Client: The target is a lipocalin-like domain-containing protein from Capnocytophaga: MKKTILLLVAIFAMVACGKSDDKGDGGSSSGKFNPPNWIQGKWLNKSAGGNIGYEFAKNDICIIANATTLCYGSGVNADFITNVKEESTDKVYKVSFTVSGTTMKSYEFTKVSDKTITSNEHPGMILTKQ

The starting antibody Fv, numbered sequentially along each chain, is: VH: EVQLVQSGAEVKKPGESLKISCKGSGYSFTYYSIGWVRQMPGKGLEWMGIIQPFESAPRYSPSFQGQVTISADKSITTAYLQWSSLKASDTAMYYCARLSGGQPGGFAYWGQGTLVTVSS VL: DIVMTQTPLSSPVTLGQPASISCRSSQSLLDSNGNIFLSWLQQRPGQPPRLLIYKGSNRFSGVPDRFSGSGAGTDFTLKISRVEAEDVGVYYCMQFLRLPITFGGGTKVEIK

A model of the two together, with the target as the first chain:
Amino acid sequence: MKKTILLLVAIFAMVACGKSDDKGDGGSSSGKFNPPNWIQGKWLNKSAGGNIGYEFAKNDICIIANATTLCYGSGVNADFITNVKEESTDKVYKVSFTVSGTTMKSYEFTKVSDKTITSNEHPGMILTKQ
Amino acid sequence: EVQLVQSGAEVKKPGESLKISCKGSGYSFTYYSIGWVRQMPGKGLEWMGIIQPFESAPRYSPSFQGQVTISADKSITTAYLQWSSLKASDTAMYYCARLSGGQPGGFAYWGQGTLVTVSS
Amino acid sequence: DIVMTQTPLSSPVTLGQPASISCRSSQSLLDSNGNIFLSWLQQRPGQPPRLLIYKGSNRFSGVPDRFSGSGAGTDFTLKISRVEAEDVGVYYCMQFLRLPITFGGGTKVEIK
Repeated sequence: MKKTILLLVAIFAMVACGKSDDKGDGGSSSGKFNPPNWIQGKWLNKSAGGNIGYEFAKNDICIIANATTLCYGSGVNADFITNVKEESTDKVYKVSFTVSGTTMKSYEFTKVSDKTITSNEHPGMILTKQ
Repeated sequence: EVQLVQSGAEVKKPGESLKISCKGSGYSFTYYSIGWVRQMPGKGLEWMGIIQPFESAPRYSPSFQGQVTISADKSITTAYLQWSSLKASDTAMYYCARLSGGQPGGFAYWGQGTLVTVSS
Repeated sequence: DIVMTQTPLSSPVTLGQPASISCRSSQSLLDSNGNIFLSWLQQRPGQPPRLLIYKGSNRFSGVPDRFSGSGAGTDFTLKISRVEAEDVGVYYCMQFLRLPITFGGGTKVEIK
């Protein structure tokens, strides 16, 4: 068994260069979060007990638990977010931040296929793009 | 069904303390912010502050910073608004409201209001 | 702080006729994802406020389709296509893009 894929460190050089040319979806990329294009969308694991997953927008990260959705970077919610650190590659998105100065969040998402990811918050669970 | 049920009307004198409550039910209390809104007699709506219940640190309107304390007890799904020393000018209707989910739609659910009367 | 300016202050309307309420924000209410952080509330006499319109134009559950919201950026409009007796009350716009949350001054709709 190979443990080959350890740490993928995204060099934001491409993102920094891309900053000169905003891709122009209505808004600038001035929000708290900058999820990579490959992860953008809604990703769910559907089970008998309900839905668990995430939604990633151009500048937002949302958690989904059944009928509940919490978007960290949306409107006034963003005022509670500090110390954002992001790293991304074409296969891994890592993000950490503090909520209200007290609660640390640390997420790592790994691309399994074009339609599936995993999350460190849900070991062994496959999340499928909707 | 989502419900916010507030504590009953209060008649107080200046200088007295007061703590009013807003109990949420029918939803996952810790995932949604609760805001407090004042409406003085015959006047409009004024946002006082907001708390996200899984966090302990509320945020206040500048006009109310230091005037009130906002808190929550997630074990009983209840938010609070508190004065250490009431003034006659605190006479108003006080509403709690839940900010609509992670897709922000503003205050989608409101309590019935708590009338606070402060008279000398 | 984002200042919300509402006009008119009072809107007396003949039953069955349209009403239009304007709200202007001192800053754009559009975020970098294209979402609009403007809501409209209705407060009927003696009742708590209720949500009518969110994200500038979306009707909340149970809101009749005679209510519509429009606008973007800094200029927003709430329209009632045919005013009914139950629509009497005060209407508020509010922004929730950033703290502090702020409301417009209100528009009283009444039957003349």

Consultant: All structures and binding effects here are computed predictions, not laboratory measurements.

Client: I only have budget for improvements. Does heavy S28→Y with light N33→Y qualify? The serine grazes target T68, and the asparagine hydrogen-bonds to the backbone of target K58 and N59.

Consultant: It doesn't; predicted binding falls sharply. No reliable pose emerges, so the new contacts are unknown. Tyrosine may be too bulky to reproduce asparagine's hydrogen bonds.

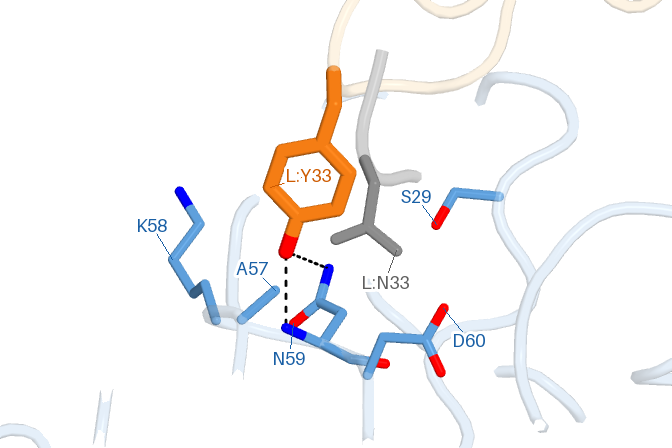
Light N33→Y, old side chain gray and new orange, beside target K58 and N59 in blue. Only one of the repeated predictions is pictured each time, with dashes for its possible hydrogen bonds; the text counts only contacts that most of the models share.

Client: Heavy Q52 brushes target L70, F80 and V99, while light L97 shares a backbone hydrogen bond with target V76. Would dropping heavy Q52→Y plus light L97→F mean missing a better binder?

Consultant: No, drop it; modelled binding declines steeply, with no dependable placement. Backbone bonding needs no larger side chain, and either ring might crowd the interface.

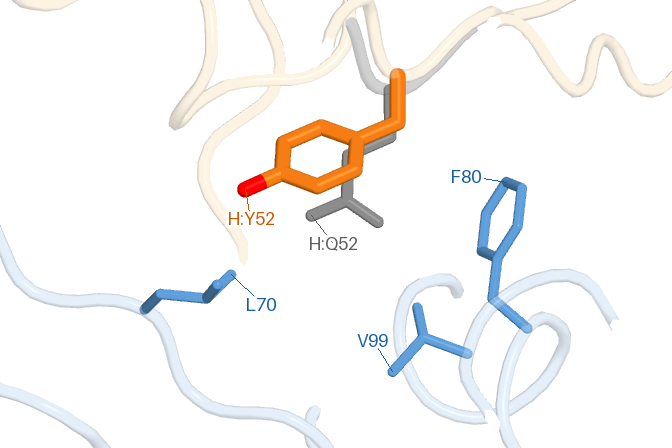
Heavy Q52→Y overlaid on the parent's pose, near target L70, F80 and V99.

Client: Is complex formation favoured by heavy Y31→M with light N33→G? The tyrosine rests against target T68, and the asparagine bonds to target K58 and N59.

Consultant: Strongly disfavoured in the prediction, and the pose is uncertain. Losing either the ring's packing or the amide's hydrogen bonds could be responsible.

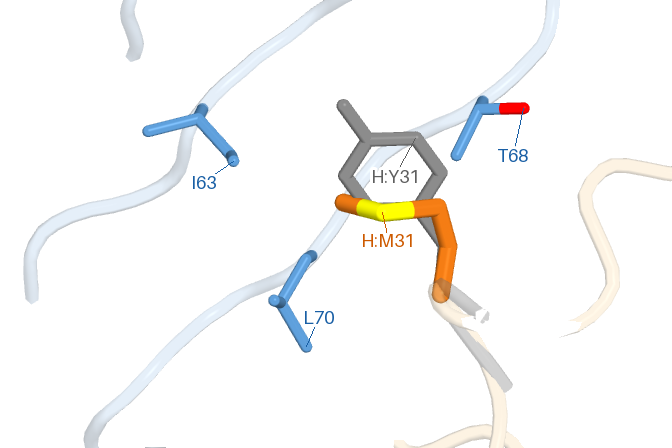
Heavy Y31→M overlaid on the parent's pose, near target I63, T68 and L70.

Client: Heavy I50 just reaches target F80, and heavy F54 lies against target L70 and V99. Does heavy I50→P with F54→Y merit my budget?

Consultant: It doesn't; expected binding is much weaker, without a trustworthy pose. Proline may distort the strand supporting CDR-H2, or tyrosine's hydroxyl may suit those hydrophobic neighbours poorly.

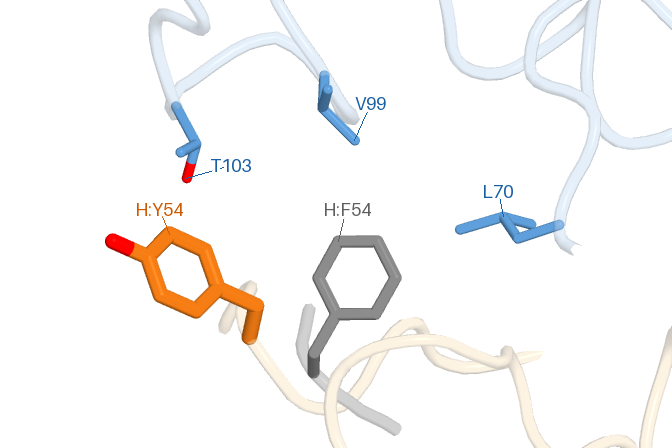
Heavy F54→Y beside target L70, V99 and T103.

Client: Heavy L99 contacts target V76, while heavy Q103 has no lasting partner. Would I miss an improvement by skipping heavy L99→N with Q103→G?

Consultant: No, computed binding is far poorer, and the placement is unclear. A polar amide plausibly covers the target's valine less well, and glycine could loosen CDR-H3.

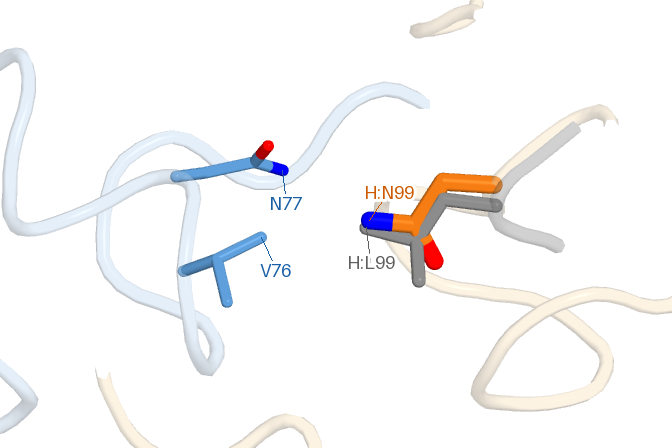
Heavy L99→N beside target V76 and N77.

Client: Heavy G102 skims target T69. Light L99 nestles among target V76, D79 and F80, its backbone bonding to that aspartate. Does heavy G102→Q with light L99→Y favour the complex?

Consultant: It is predicted to disfavour it heavily, leaving no convincing pose. Tyrosine may overfill leucine's space, or the heavy loop may need glycine's flexibility.

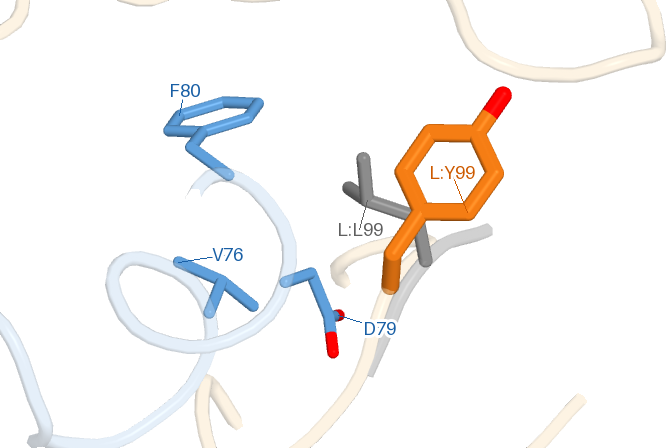
Light L99→Y beside target V76, D79 and F80.

Client: Is heavy S33→Q with light S32→Y worth funding? The heavy serine lightly touches target N77, and the light serine hydrogen-bonds to target N59.

Consultant: No, predicted binding drops greatly. Without a reliable structure, I can only suspect that one or both larger side chains lack room.

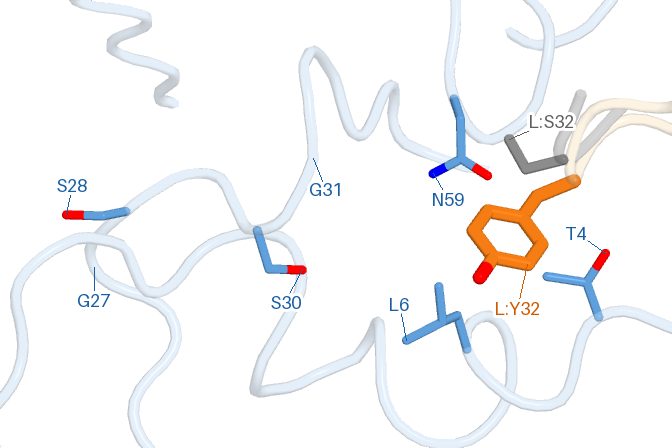
Light S32→Y with target residues including S28, S30 and N59.

Client: Heavy Y31 leans on target T68, and heavy G102 grazes target T69. Would omitting heavy Y31→N with G102→S cost me a better binder?

Consultant: No, it is modelled to bind far worse, with no settled pose. Both positions have now figured in two large losses, suggesting that the ring, the glycine or both matter.

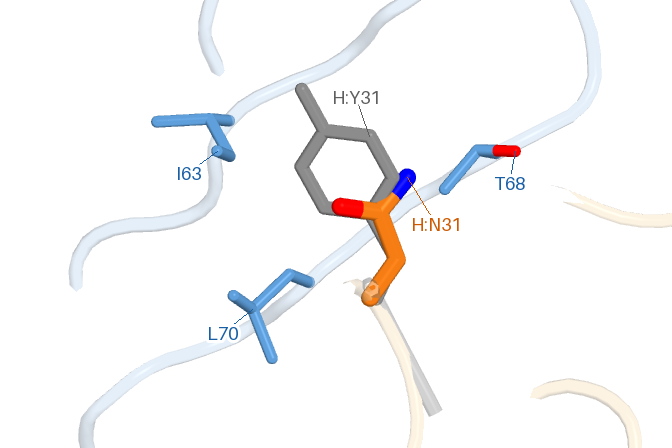
Heavy Y31→N overlaid on the parent's pose, near target I63, T68 and L70.

Client: Is association favoured by heavy F54→S with R59→S? The phenylalanine covers target L70 and V99; the arginine contacts target F80 and hydrogen-bonds to the backbone of target D79.

Consultant: Disfavoured, by prediction. The pose shifts, heavy S54 only brushes target T103, and heavy S59 keeps the F80 contact without the hydrogen bond. Light I101 also leaves target V76. The serines probably lack the reach of the original residues.

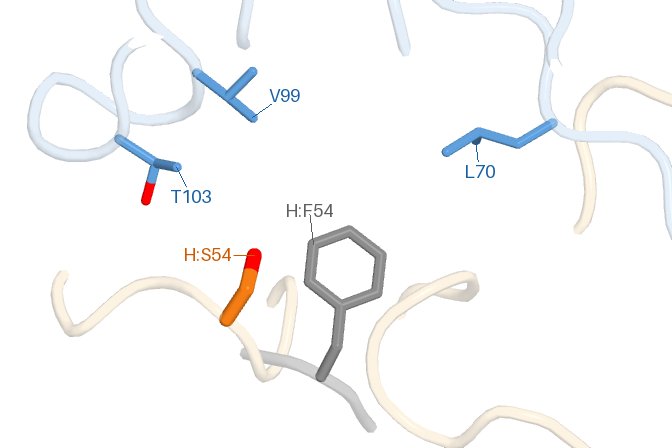
Heavy F54→S beside target L70, V99 and T103.

Client: Does heavy Q103→K with light F96→S qualify for my budget? The glutamine has no steady partner, and the phenylalanine bonds backbone to backbone with target V76.

Consultant: It qualifies; predicted binding goes up, and this variant becomes the parent. In a shifted pose, heavy K103 meets target C71, and light S96 keeps the backbone bond, which needs no ring. Heavy G102 gains backbone hydrogen bonds to target C71 and N77, and heavy P104 settles against that asparagine, although heavy F54 loses target V99. Closer CDR-H3 seating may explain the gain, but neither substitution can be credited alone.

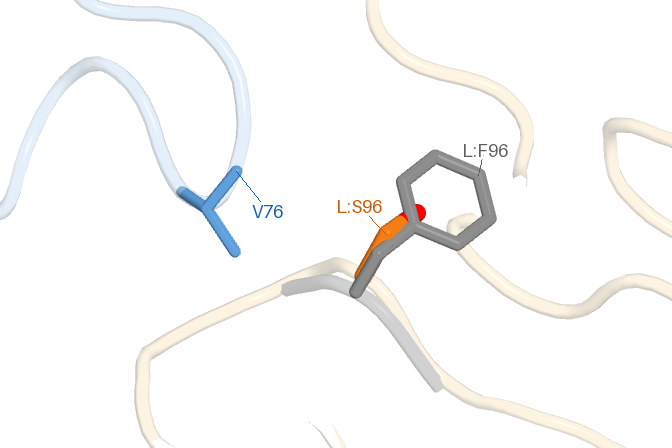
Light F96→S beside target V76, with the previous binder overlaid on the new pose.

Client: Heavy L99 now only grazes target V76, while light L99 still holds target V76, D79 and F80. Would dropping heavy L99→E with light L99→I forfeit an improvement?

Consultant: No, expected binding declines sharply. The pose moves, heavy E99 scarcely reaches target V76 and N77, and light I99 loses target F80. Heavy G102 and K103 lose their newly gained contacts, despite extra packing elsewhere. Burying a charge could be costly, and isoleucine's branching may fit less well.

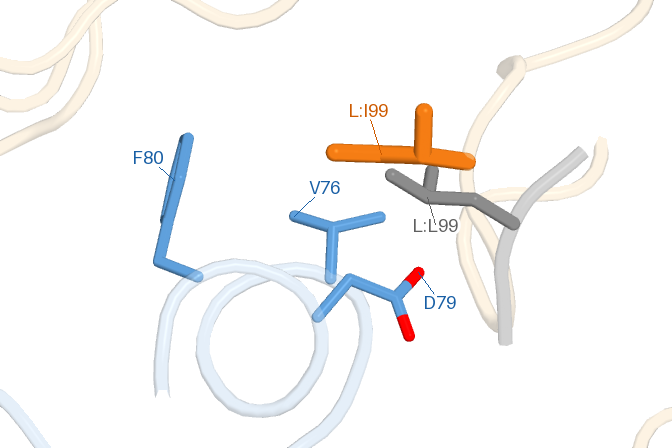
Light L99→I beside target V76, D79 and F80.

Client: In this parent, heavy S33 has no stable contact and heavy Q52 just touches target L70. Is complex formation favoured by heavy S33→N with Q52→M?

Consultant: Favoured in the prediction, so both substitutions join the parent. Heavy N33 hydrogen-bonds to target N77, and heavy M52 lies against target N77 and F80. As the pose adjusts, heavy Y31 gains target A65 and L70 and heavy I50 gains target F80, while heavy G102 gives up bonds to target T69, C71 and N77. Asparagine may offer a better reach than serine or glutamine, and flexible methionine may fit where tyrosine might not. Their contributions remain unseparated.

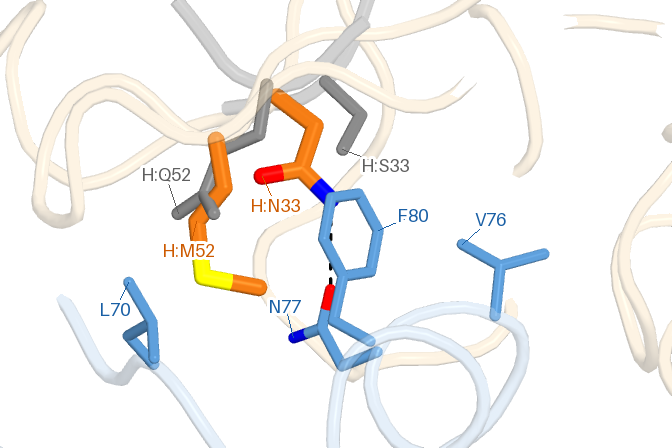
Heavy Q52→M and S33→N beside target L70, V76, N77 and F80.

Client: Heavy F54 now rests on target I63 and L70, and heavy S56 has no regular partner. Does heavy F54→V with S56→D earn funding?

Consultant: It doesn't; computed binding is about flat, so the parent stays. Heavy V54 only skims target L70, heavy D56 finds no steady contact, and heavy G102 regains its backbone bond with target T69. That bond may offset the reduced packing, so the ring seems dispensable in this setting.

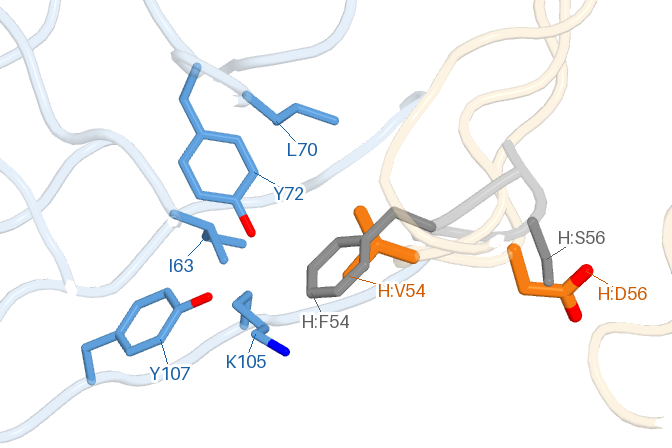
Heavy F54→V and S56→D with target I63, L70, Y72, K105 and Y107.

Client: Heavy Y31 covers target A65, T68 and L70. Heavy E55 contacts target V99, hydrogen-bonds to target Y72 and forms a salt bridge with target K105. Would skipping heavy Y31→T with E55→R mean missing a better binder?

Consultant: No, predicted binding is far weaker. In the altered pose, heavy T31 merely brushes target V9, T68 and L70, heavy R55 moves to target V15, and heavy F54 and A57 lose their packing. Charge reversal beside the target's lysine probably hurts, as may removing the ring.

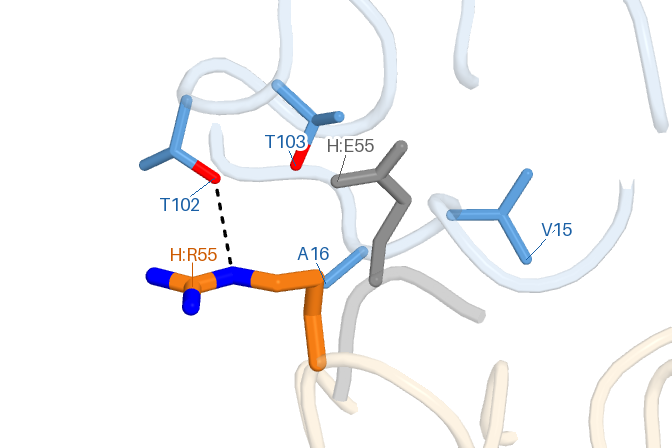
Heavy E55→R near target V15, A16, T102 and T103, with the parent overlaid on the new pose.

Client: Which design comes out best?

Consultant: The one carrying heavy S33→N, Q52→M and Q103→K with light F96→S. It is predicted to bind far better than the start, with a confidently modelled interface: VH: EVQLVQSGAEVKKPGESLKISCKGSGYSFTYYNIGWVRQMPGKGLEWMGIIMPFESAPRYSPSFQGQVTISADKSITTAYLQWSSLKASDTAMYYCARLSGGKPGGFAYWGQGTLVTVSS VL: DIVMTQTPLSSPVTLGQPASISCRSSQSLLDSNGNIFLSWLQQRPGQPPRLLIYKGSNRFSGVPDRFSGSGAGTDFTLKISRVEAEDVGVYYCMQSLRLPITFGGGTKVEIK

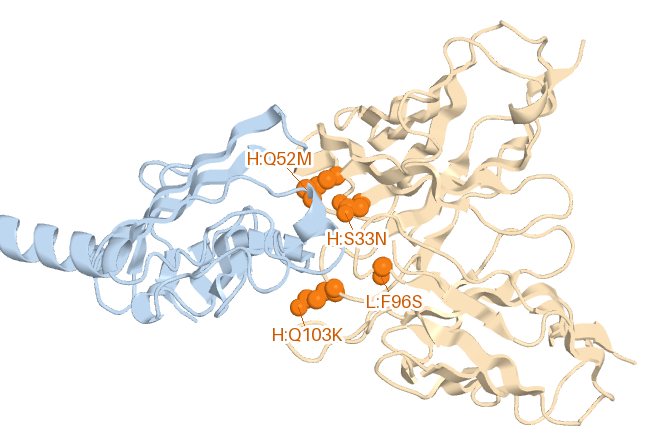
The final complex, target pale blue and binder pale orange, with side chains changed from the start as orange spheres.

Client: What does this target want from a binder?

Consultant: The predictions favour hydrophobic cover for target V76 and F80, supplied by light L99 and I101 and heavy I50 and M52, plus an aromatic heavy Y31 over target A65, T68 and L70.

Around that, they favour matched polar partners: heavy N33 for target N77, acidic heavy E55 for target Y72 and K105, heavy R59 and light R98 for target D79, and small light S32 and N33 for target N59. Light position 96 bonds through its backbone, so serine suffices.

They argue against bulky rings at light 32, 33 and 99 or heavy 52, polar residues at heavy 99, proline at heavy 50, positive charge at heavy 55, and replacing heavy G102. Because the substitutions come in pairs, each preference at a single position remains an inference.